# Mutational Analysis of a Helical Minibinder on a SAWADEE Domain

The site considered here poses a mixed chemical problem. Apolar side chains lie on the target's surface among acidic and basic ones, with several tyrosines nearby. A binder must therefore bury greasy surface without stranding charge, and must place its own charges opposite unlike partners. The target was the SAWADEE domain-containing protein of *Kalanchoe fedtschenkoi*, and the binder was a minibinder with three helices. All structures were predicted, and every effect on binding described below is a computed estimate of the interface, not a laboratory measurement.

Target sequence: MHAEFFPAMEMDHQDRNNTSPNEWAKLSTVPKVRPANKPLDGSKKGKDDEADLSKVEFEARSSKDGAWYDVDRILSHRSLPSGEVEVHVRFLGFGADEDEWVNLASSVRERSVPIEPYDCHLVNVGDILLCYQEKRDQAIYYDVRVLEIERRTHDMRGCRCLFSVQKEYDKSEEKVWLRRLCWCRKSPGH

Starting binder sequence: MRRRAKTFEEFQALREQHREQRRENETEEQVRQKAFVLAQRAGHSPEEQRDMLERNLRRFEAQ

A model of the two together, with the target as the first chain:
Amino acid sequence: MHAEFFPAMEMDHQDRNNTSPNEWAKLSTVPKVRPANKPLDGSKKGKDDEADLSKVEFEARSSKDGAWYDVDRILSHRSLPSGEVEVHVRFLGFGADEDEWVNLASSVRERSVPIEPYDCHLVNVGDILLCYQEKRDQAIYYDVRVLEIERRTHDMRGCRCLFSVQKEYDKSEEKVWLRRLCWCRKSPGH
Amino acid sequence: MRRRAKTFEEFQALREQHREQRRENETEEQVRQKAFVLAQRAGHSPEEQRDMLERNLRRFEAQ
């Protein structure tokens, strides 16, 4: 890895001073998720938004490669003796011969959301994110852990920070731009 | 397993296309399975699960 990705003062240079207030807080426009709204009692107020299952989409982690794929549909579910639940999934773009039973708690989640450039300051070392990786013939999406961030001033092309990430599945590491990263969606109860 | 999308932009486009197609073509059983998964992941109470499901199944009854 070239030292030029770690200019001596980069982190001090970019993120401590730069921003402030900020355009970076636009997170509140996209995910409106949380905090301001304890209306996570949403059943009382956000009934119509929360209730429209046609807008709910899932991704599931395949046991064959550890990567996350879009779910076309949930075919059925079953309870294991341990109390854990598995679901039988059809993956979007694949046929029935690729169907899998996957663990619901660990391997099914709502689809991830891209991280917008104005939210890059919300990414921290240690975060678990979804990263797409292009292989010869396909885009593959893996959970990664952020190991290190080289903060830099952004420009018209967007976020210029470099994120060193490690894939959870095989521990390999690479440096990526923010555009390859998505927020992992969590269940509302967490 | 291979994903057809080759770039993030293609992935986003497929997501939008899939959402629109699903809204028009979902069967009642598919909606029931989605409701189950969402309720389990979200930790909904049984009443919340039932209410959500009833709202989403109405479109199959009074069409």

In the starting model, binder helix 1 ran past target residues Asp72, Leu92 and Tyr132. Helix 2 covered the apolar patch around target Phe58, Ile74 and Leu104, and helix 3 met target Leu53. Each round mutated the parent sequence, meaning the best design up to that point.

## 1. p.Leu38Phe

Leu38, on binder helix 2, made only marginal contact with target Leu53, Val56, Phe58 and Glu110. The mutation to phenylalanine kept the position apolar but added an aromatic ring.

The variant ranked level with the parent sequence, which was retained. Phe38 packed against target Asp48, Leu53, Val56 and Phe58, while binder Arg3 lost its contact with Tyr69 as the pose shifted. The larger side chain's added contact may have been offset by that loss.

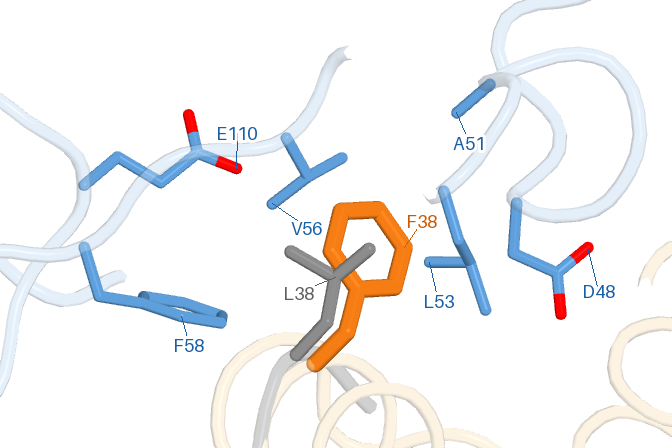
Close-up of p.Leu38Phe, old side chain gray and new one orange, with target residues Asp48, Leu53, Val56, Phe58 and Glu110 in blue. These views use one predicted model apiece and draw its polar contacts as dashes; the text counts only contacts that most of the models share.

## 2. p.Arg41Leu

Arg41, also on helix 2, hydrogen-bonded through its side chain to the backbone of target Leu104, Ala105 and Val108 and to Ser187. It also packed against Leu104 and Val108. Leucine removed both the charge and the hydrogen-bonding capacity.

The modelled interface improved, and p.Arg41Leu was carried forward. Leu41 lay against target Phe58, Leu104, Val108 and Arg109, and in the shifted pose binder Leu38 also reached Glu110. An apolar side chain probably suited this largely apolar surface.

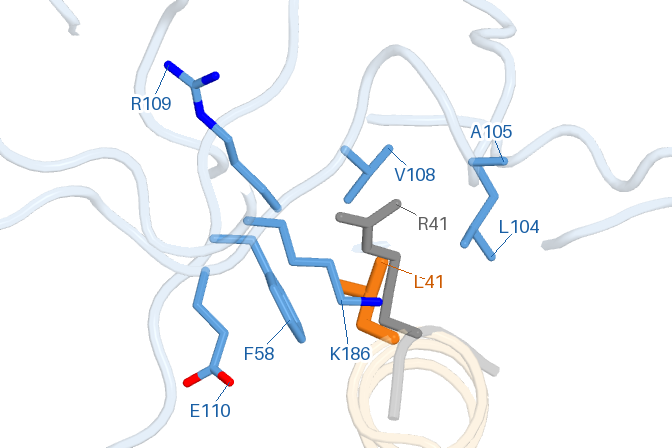
Close-up of p.Arg41Leu beside target residues Phe58, Leu104, Val108 and Arg109.

## 3. p.Arg2Pro/p.Ala42Arg

This round combined a mutation in the N-terminal loop with one near the end of helix 2. Neither Arg2 nor Ala42 had a stable contact with the target.

Predicted affinity rose, and both mutations entered the parent sequence. Pro2 still touched nothing, whereas Arg42 formed salt bridges with target Glu50 and Glu110. Pairing opposite charges is a plausible source of the gain, although the two mutations were not tested apart.

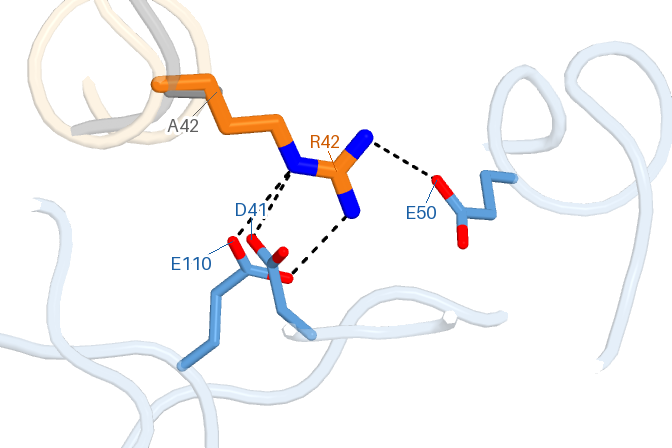
Close-up of p.Ala42Arg with target residues Asp41, Glu50 and Glu110.

## 4. p.Lys6Ile/p.Arg42Tyr

Lys6, in the N-terminal loop, hydrogen-bonded to the backbone of target Gly93, packed against Gly93 and Phe94, and shared a backbone-to-backbone hydrogen bond with Ala139. Arg42 held its salt bridges to Glu50 and Glu110.

The double mutant ranked lower and was not adopted. Ile6 touched only target Ala139. Tyr42 contacted Gly46 and Glu110, with a hydrogen bond to the latter. Elsewhere the pose exchanged some contacts for others. Both mutations removed a positive charge, which may have mattered beside an acidic surface, but their shares in the drop cannot be separated.

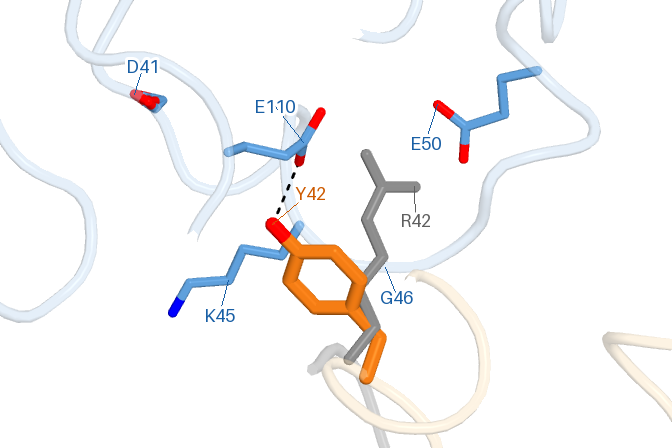
Close-up of p.Arg42Tyr with target residues Gly46, Glu50 and Glu110.

## 5. p.Leu41Phe

Leu41 packed against target Phe58, Leu104, Val108 and Arg109. Phenylalanine tested whether this part of helix 2 had room for a bulkier apolar group.

The predicted effect was negative, so Leu41 stayed. Phe41 kept all the earlier contacts and added Glu110, Ser187 and Pro188. Yet the pose moved, and binder Lys6 lost its contacts with Gly93 and its backbone bond to Ala139. The ring's extra size may have cost more at the far end of the binder than it earned locally.

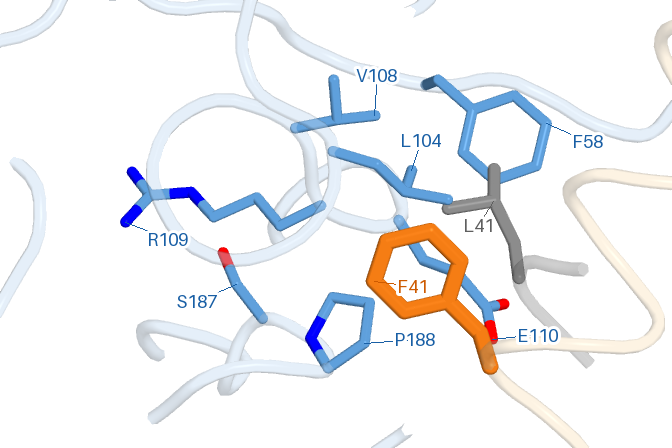
Close-up of p.Leu41Phe with target residues Phe58, Leu104, Val108, Ser187 and Pro188.

## 6. p.Phe36Gln/p.Arg42His

Phe36, on helix 2, packed against target His77 and Val85, and Arg42 again supplied salt bridges to Glu50 and Glu110. The pair replaced an aromatic side chain with a polar one and arginine with histidine.

Predicted affinity fell sharply, and the parent sequence was unchanged. Gln36 only grazed His77, while His42 kept a hydrogen bond to Glu110. Lys6 also lost its hold on Gly93 and Ala139. Glutamine's polarity probably made it a poor substitute for the phenyl ring, though the histidine may have contributed.

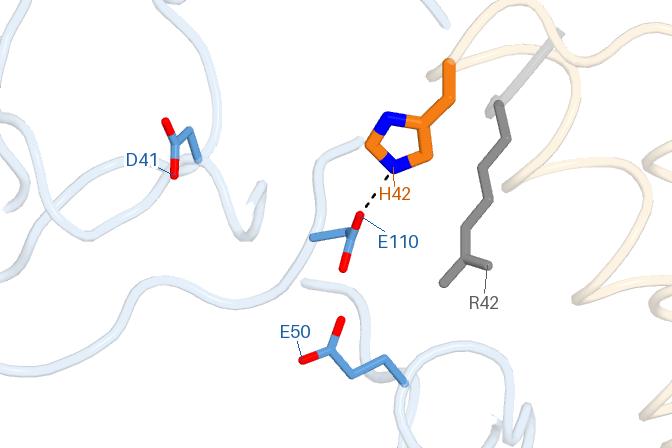
Close-up of p.Arg42His with target residues Asp41, Glu50 and Glu110.

## 7. p.Lys6Ser/p.Met52Phe

Lys6 bonded to the backbone of target Gly93, packed against Gly93 and Phe94, and paired backbone to backbone with Ala139. Met52, on helix 3, rested on target Leu53.

The variant was predicted to impair binding, and neither mutation was kept. Ser6 came no closer than the fringe of Glu134, whereas Phe52 preserved the contact with Leu53. Binder Thr7, Leu14 and His18 each lost a contact, while Pro2 and Phe11 gained some. Serine is shorter than lysine and uncharged, which may explain the lost loop contacts, but the round did not isolate its effect.

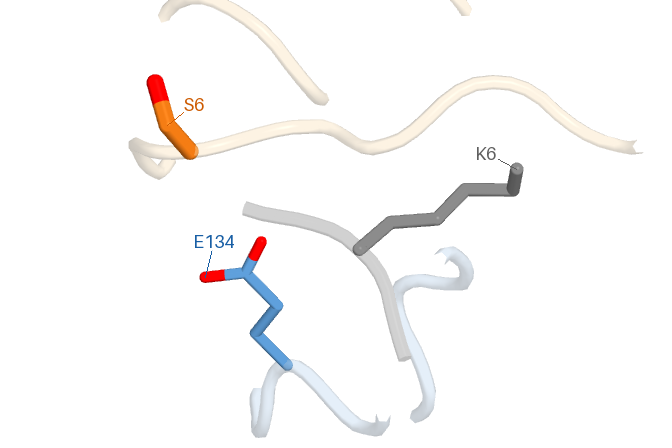
Close-up of p.Lys6Ser, the old binder laid onto the new pose, with target residue Glu134.

## 8. p.Phe36Trp/p.Val37Ile

These neighbours on helix 2 both faced the target: Phe36 met His77 and Val85, and Val37 met Phe58, Ile74, Val87 and Leu104. Each mutation enlarged the side chain while preserving its apolar character.

The modelled interface neither improved nor deteriorated appreciably, and the parent sequence stood. Trp36 and Ile37 touched the same target residues as their predecessors, and binder Met1 gained a contact with Lys64. Like-for-like apolar replacement is consistent with the even result.

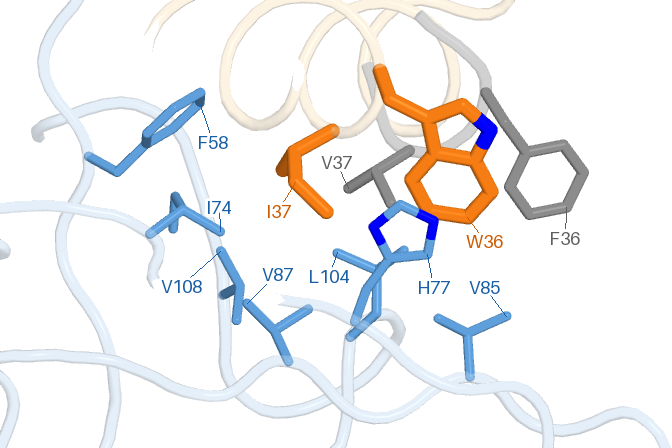
Close-up of p.Val37Ile and p.Phe36Trp with target residues Phe58, Ile74, His77, Val85, Val87 and Leu104.

## 9. p.Leu14Ile/p.Phe36Ser

Leu14, on helix 1, packed against target Leu92, and Phe36 covered His77 and Val85. The first mutation altered the shape of an aliphatic side chain; the second exchanged an aromatic ring for a small hydroxyl group.

The double mutant ranked far lower and was dropped. The model no longer placed the binder reliably, so no new contacts can be described. Serine is too small and polar to replace the phenyl surface, a likely factor, but the part played by Ile14 remains unknown.

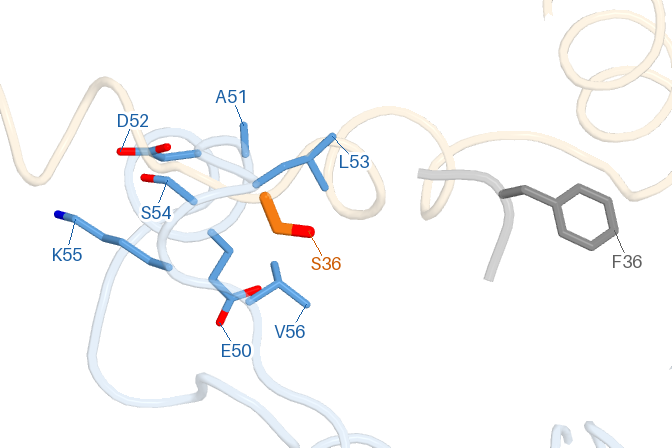
Close-up of p.Phe36Ser, the variant laid onto the earlier design's pose, with target residues Glu50 to Val56.

## 10. p.Leu14Pro

Here Leu14 was mutated alone. Its side chain had packed against target Leu92 from within helix 1.

The modelled interface deteriorated, and Leu14 was retained. Pro14 had no stable contact with the target. The pose shifted, bringing binder Phe11 against Arg111, Ser112 and Pro114, while Lys6 lost Gly93 and its bond to Ala139. Proline fits poorly within a helix, and it also gave up leucine's apolar contact; either could have contributed.

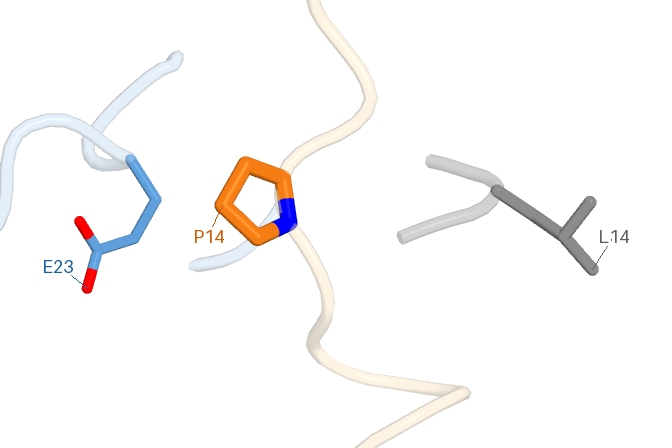
Close-up of p.Leu14Pro, the old binder laid onto the new pose, with target residue Glu23.

## 11. p.Phe11Leu/p.Glu61Asp

Phe11, on helix 1, packed against target Tyr69 and Ala139. Glu61, in the C-terminal loop, had no stable contact. The mutations shortened both side chains without changing their chemical class.

The predicted effect was positive, and both mutations joined the parent sequence. Leu11 packed against target Tyr141 instead, and Asp61 remained free of the target. These contacts do not explain the gain, nor do they divide it between the two mutations.

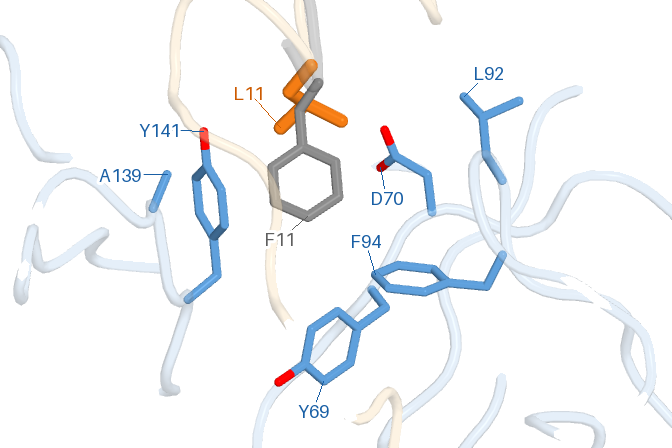
Close-up of p.Phe11Leu with target residues Tyr69, Ala139 and Tyr141.

## 12. p.Glu26Trp/p.Leu41Ile

Glu26, in the loop between helices 1 and 2, only skimmed target Ser54. Leu41 packed against Phe58, Leu104, Val108 and Arg109, and its backbone hydrogen-bonded to Ser187.

This combination ranked lower, leaving the parent sequence in place. Trp26 found no stable contact. Ile41 kept Phe58, Val108 and Arg109 but lost Leu104 and the bond to Ser187. The salt bridges from binder Arg3 to Glu98 and Arg19 to Glu57 also vanished. The contacts do not show which mutation was responsible.

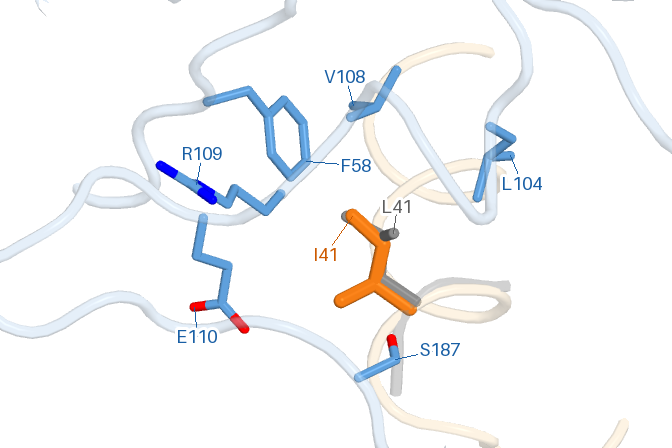
Close-up of p.Leu41Ile with target residues Phe58, Leu104, Val108, Arg109 and Ser187.

## 13. p.Ala5Asn/p.Glu26Ser

Ala5, in the N-terminal loop, packed against target Gln138 and hydrogen-bonded to it through its own backbone. Glu26 still lay at the edge of Ser54.

Predicted affinity was essentially unchanged, and the mutations were not carried forward. Asn5 hydrogen-bonded to target Tyr69 and packed against Tyr69 and Gln138, while Ser26 packed against Ser54. Binder Arg59 gained a salt bridge with Asp52, but Arg19 lost the one with Glu57. Such exchanges may have cancelled out.

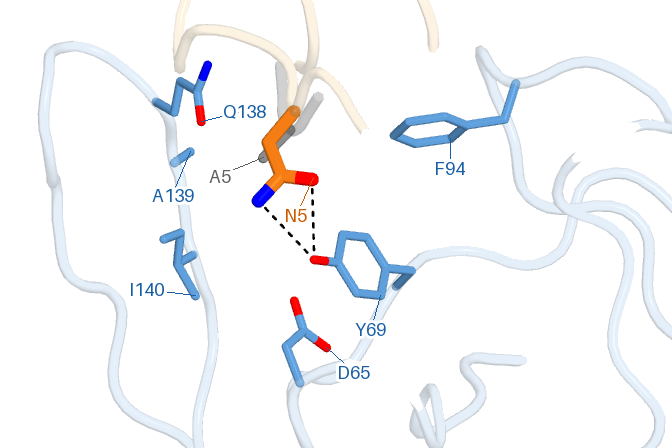
Close-up of p.Ala5Asn with target residues Tyr69, Phe94 and Gln138.

## 14. p.Arg3Met/p.Ala5Met

Arg3 formed a salt bridge with target Glu98, and Ala5 made its backbone bond to, and packed against, Gln138. Two methionines made this loop more apolar.

The variant ranked on a par with the parent sequence, which was kept. Met3 packed against target Phe94, and Met5 against Tyr69, Gln138 and Ile140. The new apolar contacts may have compensated for the lost salt bridge and hydrogen bond.

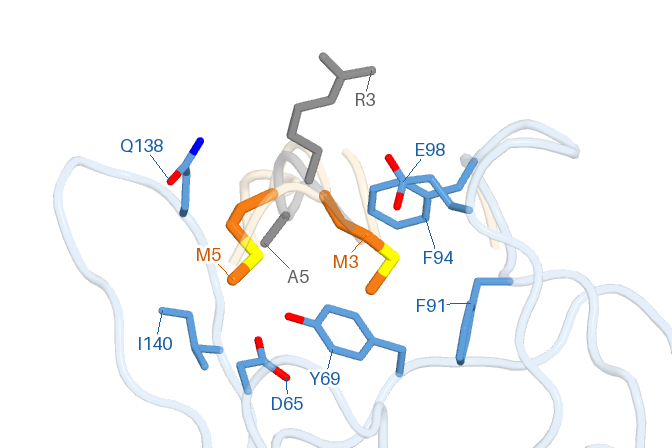
Close-up of p.Ala5Met and p.Arg3Met with target residues Tyr69, Phe94, Glu98, Gln138 and Ile140.

## 15. p.Leu38Val

Leu38 now packed against target Val56, Phe58 and Glu110. Valine offered a smaller apolar side chain at the same place.

No meaningful change in predicted affinity followed, and Leu38 remained. Val38 touched Leu53, Val56 and Phe58. Small gains by binder Phe8 and Met52 accompanied small losses by Lys34 and Val37. Retained apolar character probably accounts for the tolerance.

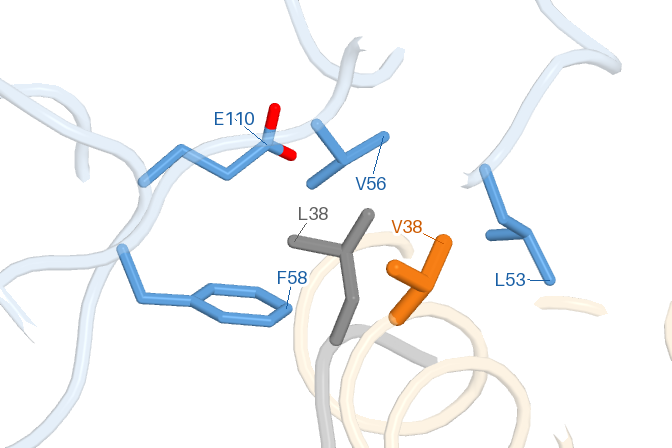
Close-up of p.Leu38Val with target residues Leu53, Val56, Phe58 and Glu110.

## 16. p.Leu14Phe/p.Met52Ala

Leu14 packed against target Leu92 and Gly93, and Met52 against Leu53. One mutation enlarged a helix 1 side chain, and the other trimmed one on helix 3.

The pair was predicted to impair binding and was set aside. Phe14 met the same two residues as leucine, but Ala52 lost contact with the target. Binder Arg19 and Arg22 also stopped packing against Glu57. Alanine's small size may have contributed, although the effect of Phe14 was not isolated.

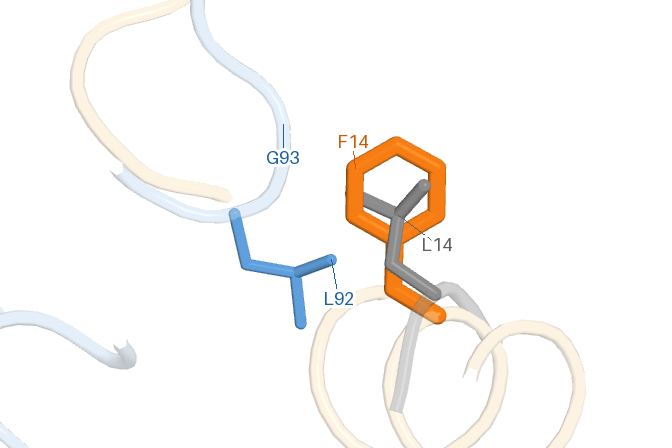
Close-up of p.Leu14Phe with target residues Leu92 and Gly93.

## 17. p.Leu41Lys

Leu41 packed against target Phe58, Leu104, Val108 and Arg109, with its backbone bonded to Ser187. Lysine restored a positive charge to the position.

The modelled interface scored much as before, and the parent sequence was kept. Lys41 hydrogen-bonded to the backbone of target Leu104, Ala105 and Val108 but packed only against Leu104. Binder Arg3 lost its salt bridge with Glu98. New hydrogen bonds may have balanced the lost packing, yet Arg41 had made similar bonds and ranked below leucine, so they are not a full explanation.

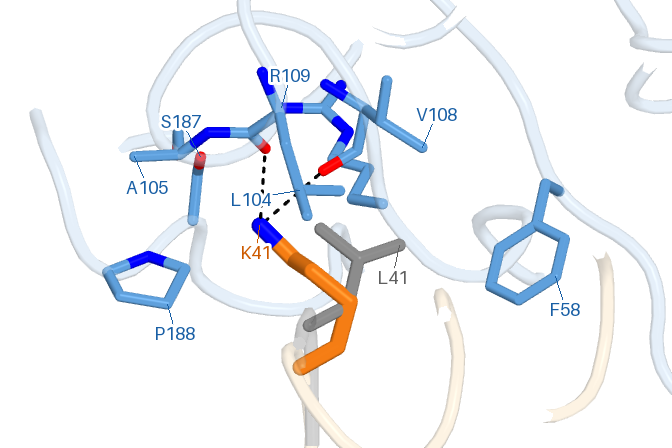
Close-up of p.Leu41Lys with target residues Phe58, Leu104, Ala105, Val108 and Ser187.

## The final design

The best design overall was the parent sequence established with p.Phe11Leu/p.Glu61Asp. It carried p.Arg2Pro, p.Phe11Leu, p.Arg41Leu, p.Ala42Arg and p.Glu61Asp, and ranked far higher than the starting design.

Final binder sequence: MPRRAKTFEELQALREQHREQRRENETEEQVRQKAFVLAQLRGHSPEEQRDMLERNLRRFDAQ

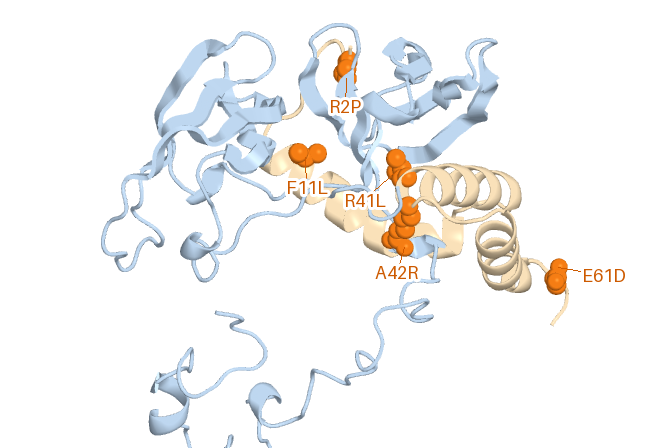
The whole final complex, target pale blue and binder pale orange, with side chains that differ from the start shown as orange spheres.

## What this target wants from a binder

The predictions favored an apolar centre on helix 2. Position 36 called for a large aromatic side chain: phenylalanine and tryptophan ranked alike, the latter alongside Ile37, whereas glutamine and serine accompanied the steepest falls, each with a second mutation. Position 37 accepted valine or isoleucine, and position 38 tolerated leucine, phenylalanine or valine. At position 41, leucine ranked above arginine and phenylalanine and level with lysine; isoleucine fell only in company with Trp26.

Around this centre, charge appeared to matter. Arg42 faced target Glu110, and Lys6 reached Gly93 and Phe94. Replacing either coincided with a loss, but always within a pair, so these preferences are provisional. Positions 3 and 5 were more forgiving.

On helix 1, position 14 favored leucine. Proline was unfavorable by itself, while isoleucine and phenylalanine were tested only in losing pairs. Leu11 arrived with a gain it shared with Asp61. Met52 is a reasonable choice against target Leu53, though its replacements were never tested alone.

The computed interface also relied on His18 at Asp72, Gln33 at His77, and Lys34 and Asn56 at the backbone around Leu53. None of these was mutated, so their importance remains an inference. The predictions advise against polar side chains at position 36, proline within helix 1, and judging a mutation by its local contacts alone: Phe41 gained contacts and still ranked lower.